Nanobody recognition of a Bacteroides protein of the PF05708 family

The target was a Bacteroides protein assigned to the orthopoxvirus protein family PF05708, and the sequence used may represent a single domain. Its site comprised a helical face bearing both hydrophobic and charged side chains, bordered by strand and loop residues.

Target sequence: MDRGFLIKYGYFLFIIGCLFSCHELPCDCSVSEELLHEGDIVFRRGTGMASRMVLGLDRKGRYSHVGIVVRHRDRWKVVHAVPGEPDETGDEDFVKMEELGDFFAPDKAVSGALMRFRADSILACKAALKAIEIYNRHTPFDHSYNLKDTSKMYCTELIWFVYRWTGMGGMKQPDVELNIPGLSGTYLFPSDVAALDGLVLITNY

Starting nanobody: QVQLQESGGGLVQAGGSLRLSCAASGSLGDLSVMTWYRQAPGKQREWVATMVGNAPTDYASSVEGRFTLSRDNAKNTVYLQMNSLKPEDTAVYYCNLLRRDADYWGQGTQVTVSS

The two are predicted to dock like this:
Amino acid sequence: MDRGFLIKYGYFLFIIGCLFSCHELPCDCSVSEELLHEGDIVFRRGTGMASRMVLGLDRKGRYSHVGIVVRHRDRWKVVHAVPGEPDETGDEDFVKMEELGDFFAPDKAVSGALMRFRADSILACKAALKAIEIYNRHTPFDHSYNLKDTSKMYCTELIWFVYRWTGMGGMKQPDVELNIPGLSGTYLFPSDVAALDGLVLITNY
Amino acid sequence: QVQLQESGGGLVQAGGSLRLSCAASGSLGDLSVMTWYRQAPGKQREWVATMVGNAPTDYASSVEGRFTLSRDNAKNTVYLQMNSLKPEDTAVYYCNLLRRDADYWGQGTQVTVSS
């Protein structure tokens, strides 16, 4: 065998290995920007401790976290309320804004979805702008999960609040009663958001 | 580019009223967010009130029932009516316009409430 054949053969095997790795791994989680609209709701299934707790409590849920797609300074971003992901070590858990690639990073998401209300696109744009305002005022994450206190927010509460605030119809307050010592109360889970009337699936990840 | 000019600040006795104005150099539009913030000396900036188009106005709990946010689209101006003023309301008040392309800030106007 000449040197050219061994080089081509080695390069060929490398290409085949890359193709098999892509087919066997969870997702190409890249999101085509052509699919995005302002106010879209993104869902992810995480692997961390908070994700496992949410999935344990939301027994039929496929997703552990949600965010809202915004257009900010000519870039697509996700605004979301997430615990344990501060921008700097030692920072409080504020509502954050980040790239879709960071929201769906492989260490944050094993699967996801993009969903959209069929409602007026103007209401969705207003919801997205409200989400940016909530980010701009440094709204803390609501570790007590209190739906009545809008001075702090958790992930699903953010989505429900910005859309309800626009006056969008069909935004009844979903509530899941938990009767577990230390966790008793009314909660809004990612599966409750995914089941909202008028919300349609655009794509899975 | 949009420029914002605040006015209407001043000195007032506790229990009094002031009306702040924020005049924009261009159309406010339905897809923009108008927000008032305030900053007291030595404190962090505090959110006061927000409006988006004709959606319901959102107020901080410390001012709800006393402050009223309104807009005049013909004048491209937003107003903050402040009633029943307290010494704790003493601050520089800033107007912010958030749009899809950028956010814009005014220079601020001083409000001082004497006891």

All structures were modelled, and every statement about binding is a prediction from a computed interface, not a measurement. Residues are numbered sequentially along each chain, without an antibody numbering scheme.

In the starting model, the nanobody's Val33 and Leu98 lay against the target's Leu129 and Glu133, and its Trp47 and Thr50 hydrogen-bonded to Glu133. Of the three binding loops, CDR1 and CDR2 met target Lys126, CDR2 also reached Trp165, and CDR3 extended to Glu38 and Arg73. Each step altered the template, the best design up to that point.

The first step, Leu31Ile/Asp58Glu, came out ahead in the prediction and became the template. In CDR1, Ile31 kept leucine's contact with target Lys126 and added Ile122. In CDR2, Glu58 preserved the salt bridges to target Lys130 and Arg137, although it lay near the like-charged Glu133. Elsewhere, binder Arg100 gained contact with Cys125, while Val52 left Lys126 and Pro56 lost its backbone hydrogen bond to Trp165. Added hydrophobic packing may have helped, but neither substitution was tested alone.

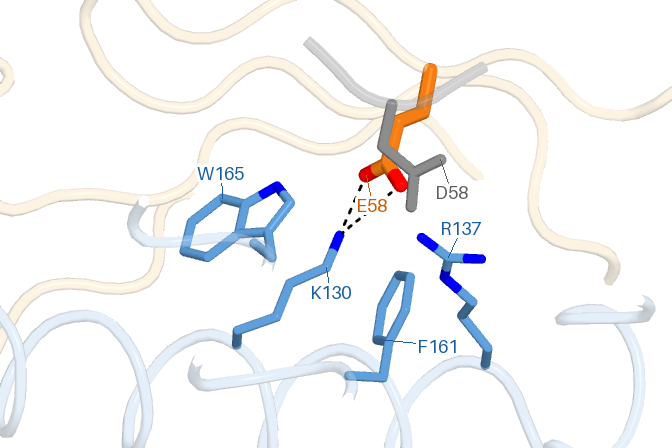
Asp58Glu is shown with the old side chain in gray, the new one in orange, and target Lys130, Arg137, Phe161 and Trp165 in blue. Dashes in these pictures mark polar contacts in a single prediction; only those that persist from model to model count as bonds in the text.

Arg100Gly scored far below the template and was discarded. This CDR3 arginine had paired with target Glu38 and rested against Cys125, whereas the variant could not be placed reliably on the target. Glycine removed those side-chain contacts and may also have left the loop too flexible.

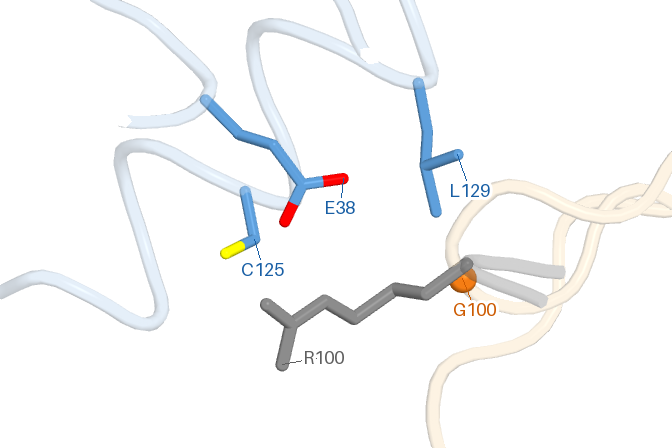
Arg100Gly is overlaid on the template's pose beside target Glu38, Cys125 and Leu129.

Glu58Met/Leu98Ile was predicted to be strongly deleterious, and no dependable binding geometry emerged. Neutral methionine could not replace the salt bridges to target Lys130 and Arg137. Isoleucine, branched closer to the backbone, may have fitted less well where CDR3's Leu98 had met Leu129 and Ile132. Either could have been responsible.

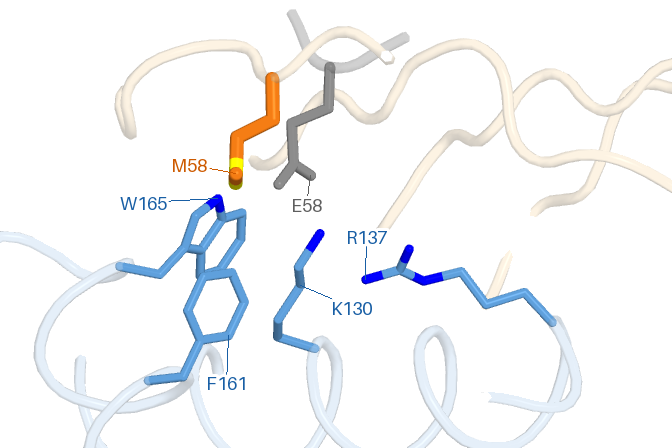
Glu58Met is shown with target Lys130, Arg137, Phe161 and Trp165.

With Arg100Pro/Asp101Gly, the modelled interaction grew stronger, and both substitutions were kept. Pro100 only grazed target Glu38 and Leu129, so the arginine's salt bridge was dispensable in this setting. Whereas Asp101 had made no consistent contact, Gly101 formed backbone-to-backbone hydrogen bonds with target Arg73 and Asp74. Binder Asp103 also settled against His72 and hydrogen-bonded to it. A rigid proline next to a pliable glycine plausibly shaped CDR3 to follow the target's backbone.

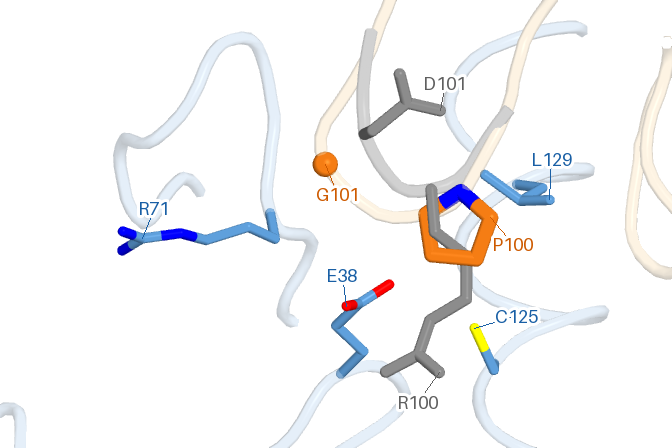
Arg100Pro/Asp101Gly is shown with target Glu38, Arg71, Cys125 and Leu129.

Gly101Phe/Asp103Asn fell far behind, leaving the position of the nanobody uncertain. A bulky ring at 101 may have obstructed the backbone approach to target Arg73 and Asp74, while asparagine removed the negative charge beside His72.

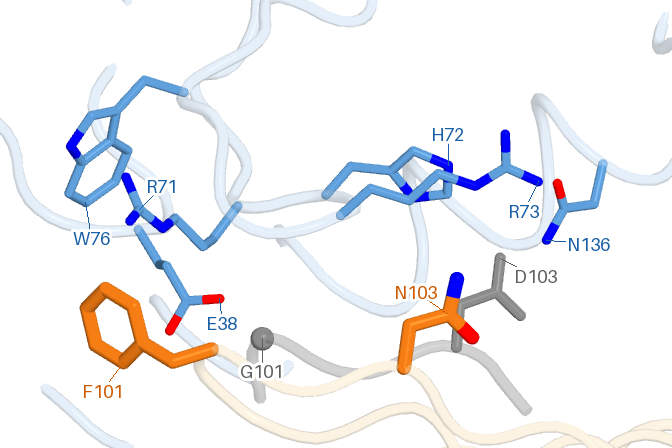
Gly101Phe/Asp103Asn is shown with target Glu38, Arg71, His72, Arg73, Trp76 and Asn136.

For Leu98Ile/Pro100Leu/Gly101Ala, the prediction was much poorer, with no trustworthy model of the complex. The step altered the leucine touching target Ile132 and Glu133, the proline near Glu38, and the glycine bonded to Arg73 and Asp74. These modest-looking changes may together have reshaped CDR3.

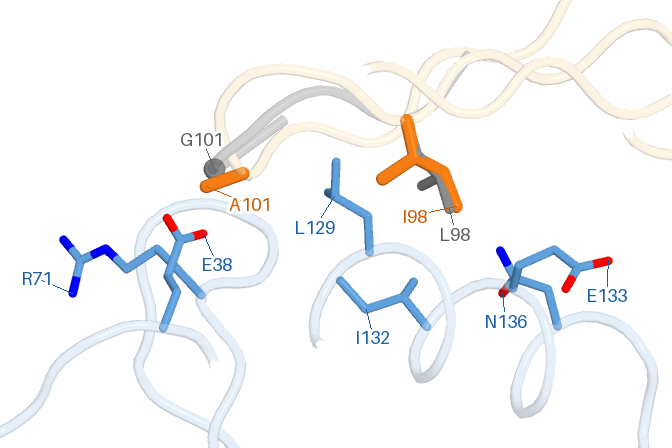
Gly101Ala and Leu98Ile are shown with target Glu38, Arg71, Leu129, Ile132, Glu133 and Asn136.

Ile31Glu/Gly101Arg scored far below the template. Glu31 exchanged contact with target Ile122 for a salt bridge to Lys126. Arg101 paired with Glu38 but pressed against the similarly charged Arg71, and the backbone hydrogen bonds disappeared. Framework Gln44 also gained contact with target Phe94. Exposed ion pairs compete with water, and these apparently did not repay what was lost.

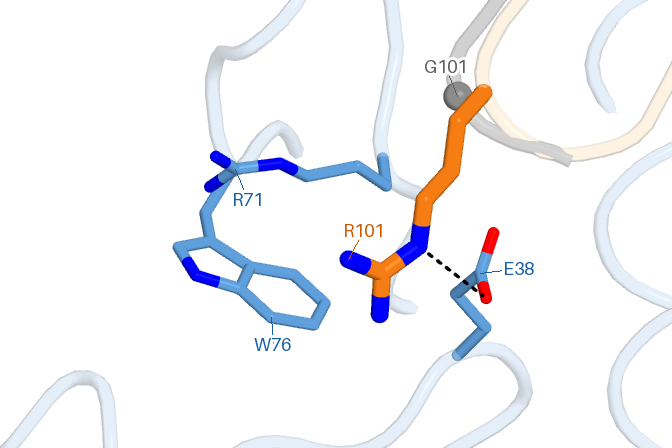
Gly101Arg is shown with target Glu38, Arg71 and Trp76.

The modelled interaction was much weaker with Ile31Glu/Val33Leu/Gly101Phe. Glu31 left target Ile122 and only brushed Lys126 and Leu129. In the same loop, Leu33 added Lys130 to valine's contacts with Leu129 and Glu133, and Gln44 again met Phe94. Phe101 lay against Arg71 without glycine's backbone bonds. Every replacement of Gly101 had accompanied a large predicted loss, suggesting that a side chain was unwelcome there, although none was tested alone.

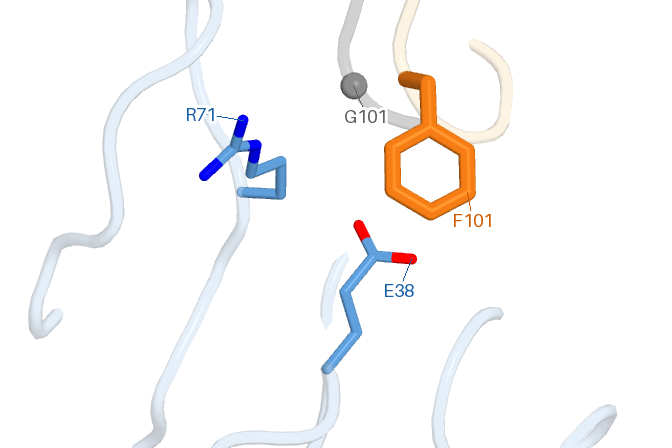
Gly101Phe is shown with target Glu38 and Arg71.

Val52Ser was predicted to be beneficial and was carried forward. The smaller, polar CDR2 residue still touched target Trp165, and binder Ile31 regained contact with Lys126. Reduced bulk may have let the loops settle, but the contacts offered no clear explanation.

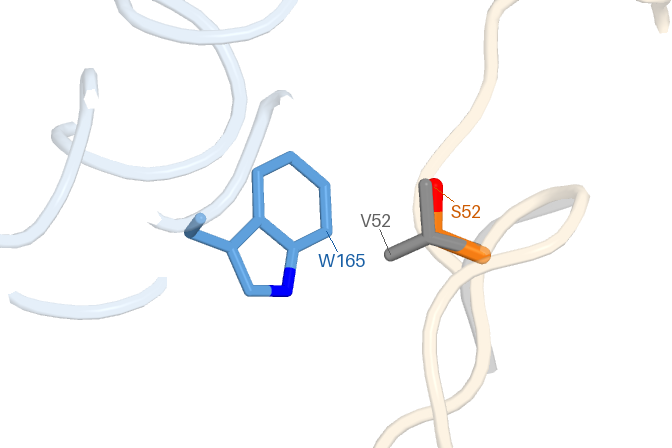
Val52Ser is shown with target Trp165.

Pro100Val/Asp103Gln came out behind. In the current template, Pro100 rested on target Cys125, whereas valine made only glancing contact there and with Glu38 and Leu129. Gln103 hydrogen-bonded to Asn136 but gave up aspartate's contacts with His72 and its salt bridge to Arg73. Framework Arg45 also lost a hydrogen bond to target His138. The new bond was probably insufficient compensation.

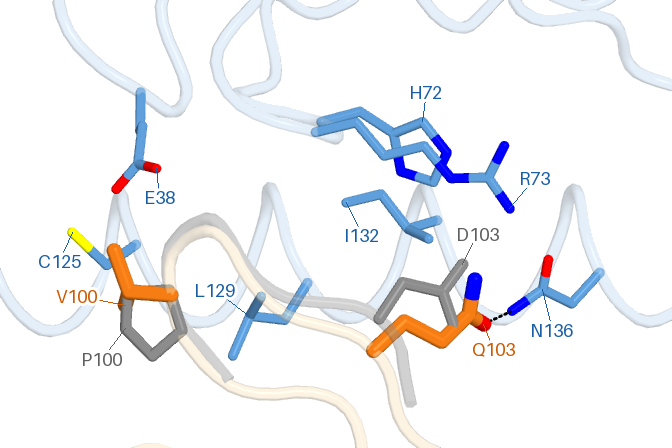
Asp103Gln/Pro100Val is shown with target Glu38, His72, Arg73, Cys125, Leu129, Ile132 and Asn136.

Thr35Lys/Glu58Tyr was strongly deleterious in the prediction, and its docking was unresolved. CDR1's Thr35 had only skimmed target Glu133, and a lysine, despite its complementary charge, may have been too long for that space. Tyrosine, like methionine earlier, removed the acid facing Lys130 and Arg137.

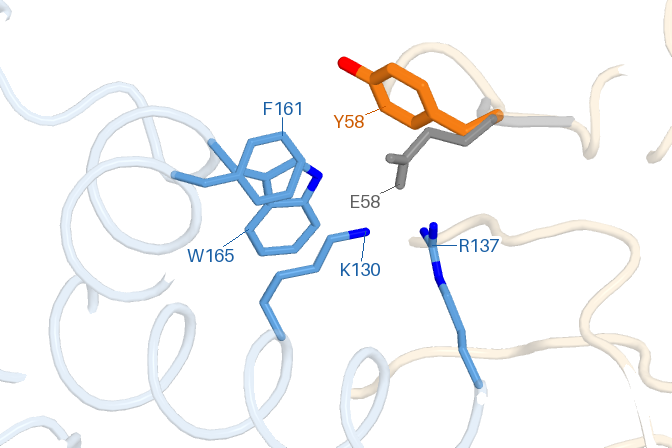
Glu58Tyr is overlaid on the template's pose beside target Lys130, Arg137, Phe161 and Trp165.

Ile31Phe/Asp103Gln scored below the template. Phe31 touched target Ile122 and Lys126 as isoleucine had, and Gln103 again traded His72 and Arg73 for Asn136. Binder Pro100 gained contact with Leu129 while Leu98 lost it, and Tyr37 separated from Arg137. The recurring glutamine pointed to the lost charge as a possible cause, without clearing the phenylalanine.

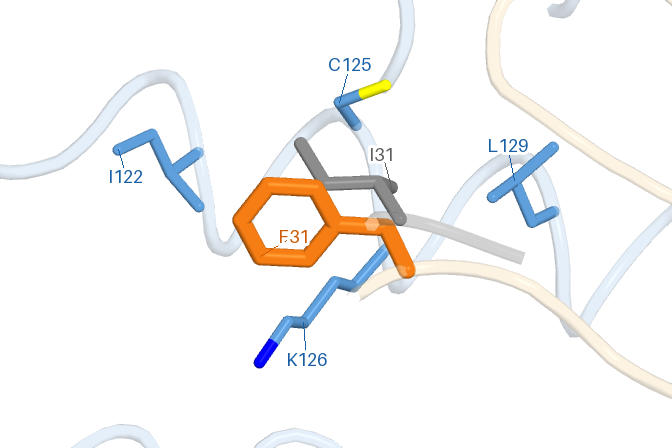
Ile31Phe is shown with target Ile122, Cys125, Lys126 and Leu129.

Leu28Ile/Ala55Ile/Asp103Glu scored above the template and replaced it. Position 28 in CDR1 made no persistent target contact before or after, while Ile55 in CDR2 offered target Trp165 a larger hydrophobic surface than alanine had. Glu103 retained the interactions with His72 and Arg73 and added a hydrogen bond to Asn136. It thus combined glutamine's reach with aspartate's charge, although its share of the gain was not isolated.

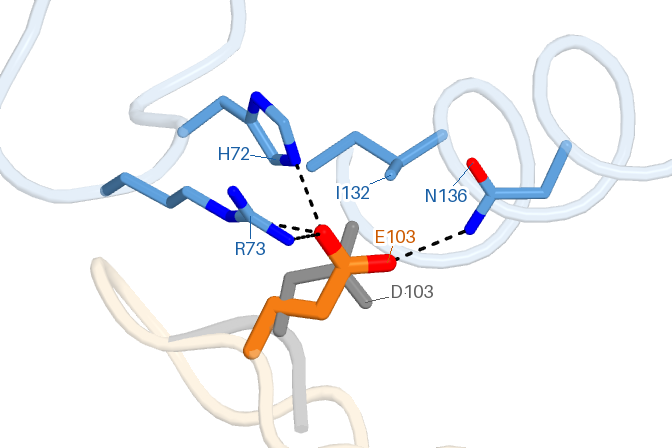
Asp103Glu is shown with target His72, Arg73, Ile132 and Asn136.

Ile55Ser/Leu98Tyr came out far behind, without a credible placement on the target. Serine reduced the hydrophobic surface available to Trp165, and tyrosine introduced a large ring where leucine had nestled against Leu129, Ile132 and Glu133.

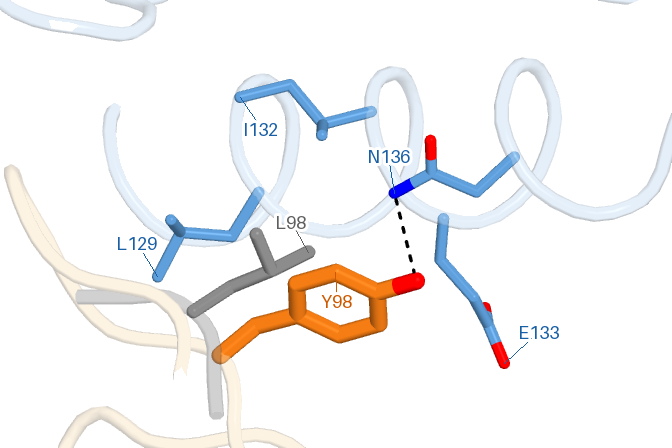
Leu98Tyr is shown with target Leu129, Ile132, Glu133 and Asn136.

Leu98Phe alone greatly weakened the modelled interaction, and the complex was again poorly defined. Because phenylalanine is also hydrophobic, the patch around target Leu129 and Ile132 seemed to select for leucine's shape, consistent with the variants carrying isoleucine or tyrosine.

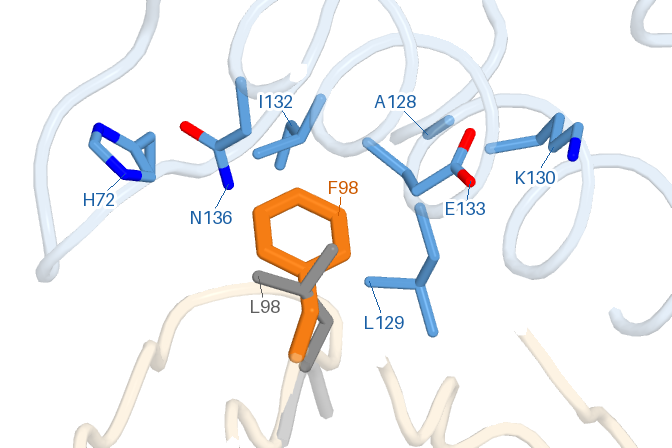
Leu98Phe is overlaid on the template's pose beside target His72, Ala128, Leu129, Lys130, Ile132, Glu133 and Asn136.

The best design overall carried Leu28Ile/Leu31Ile/Val52Ser/Ala55Ile/Asp58Glu/Arg100Pro/Asp101Gly/Asp103Glu. It scored far above the starting nanobody, and its interface was predicted with confidence.

Best design: QVQLQESGGGLVQAGGSLRLSCAASGSIGDISVMTWYRQAPGKQREWVATMSGNIPTEYASSVEGRFTLSRDNAKNTVYLQMNSLKPEDTAVYYCNLLRPGAEYWGQGTQVTVSS

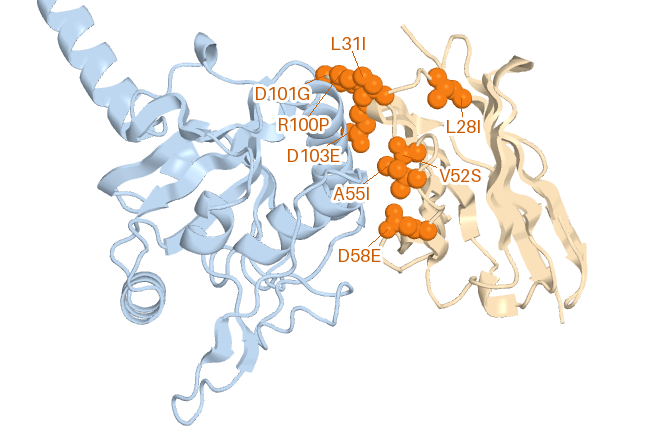
The final complex is shown with the target in pale blue, the nanobody in pale orange, and side chains that differ from the start as orange spheres.

The predictions favored a binder with aliphatic side chains along the target's helical face: Ile31 on Ile122, Val33 on Leu129, and Leu98 on Leu129 and Ile132. Binder Trp47 and Thr50, never varied, supplied hydrogen bonds to Glu133, while a small Ser52 and a hydrophobic Ile55 met Trp165. Acids were favored at 58, facing target Lys130 and Arg137, and at 103, where glutamate spanned His72, Arg73 and Asn136. In CDR3, Pro100 with Gly101 appeared to allow backbone bonding to Arg73 and Asp74. The clearest substitutions to avoid were phenylalanine at 98 and glycine in place of Arg100, each tested alone. Evidence from combined substitutions also weighed against neutralizing either acid, putting glutamate at 31, or adding any side chain at 101 once glycine was in place.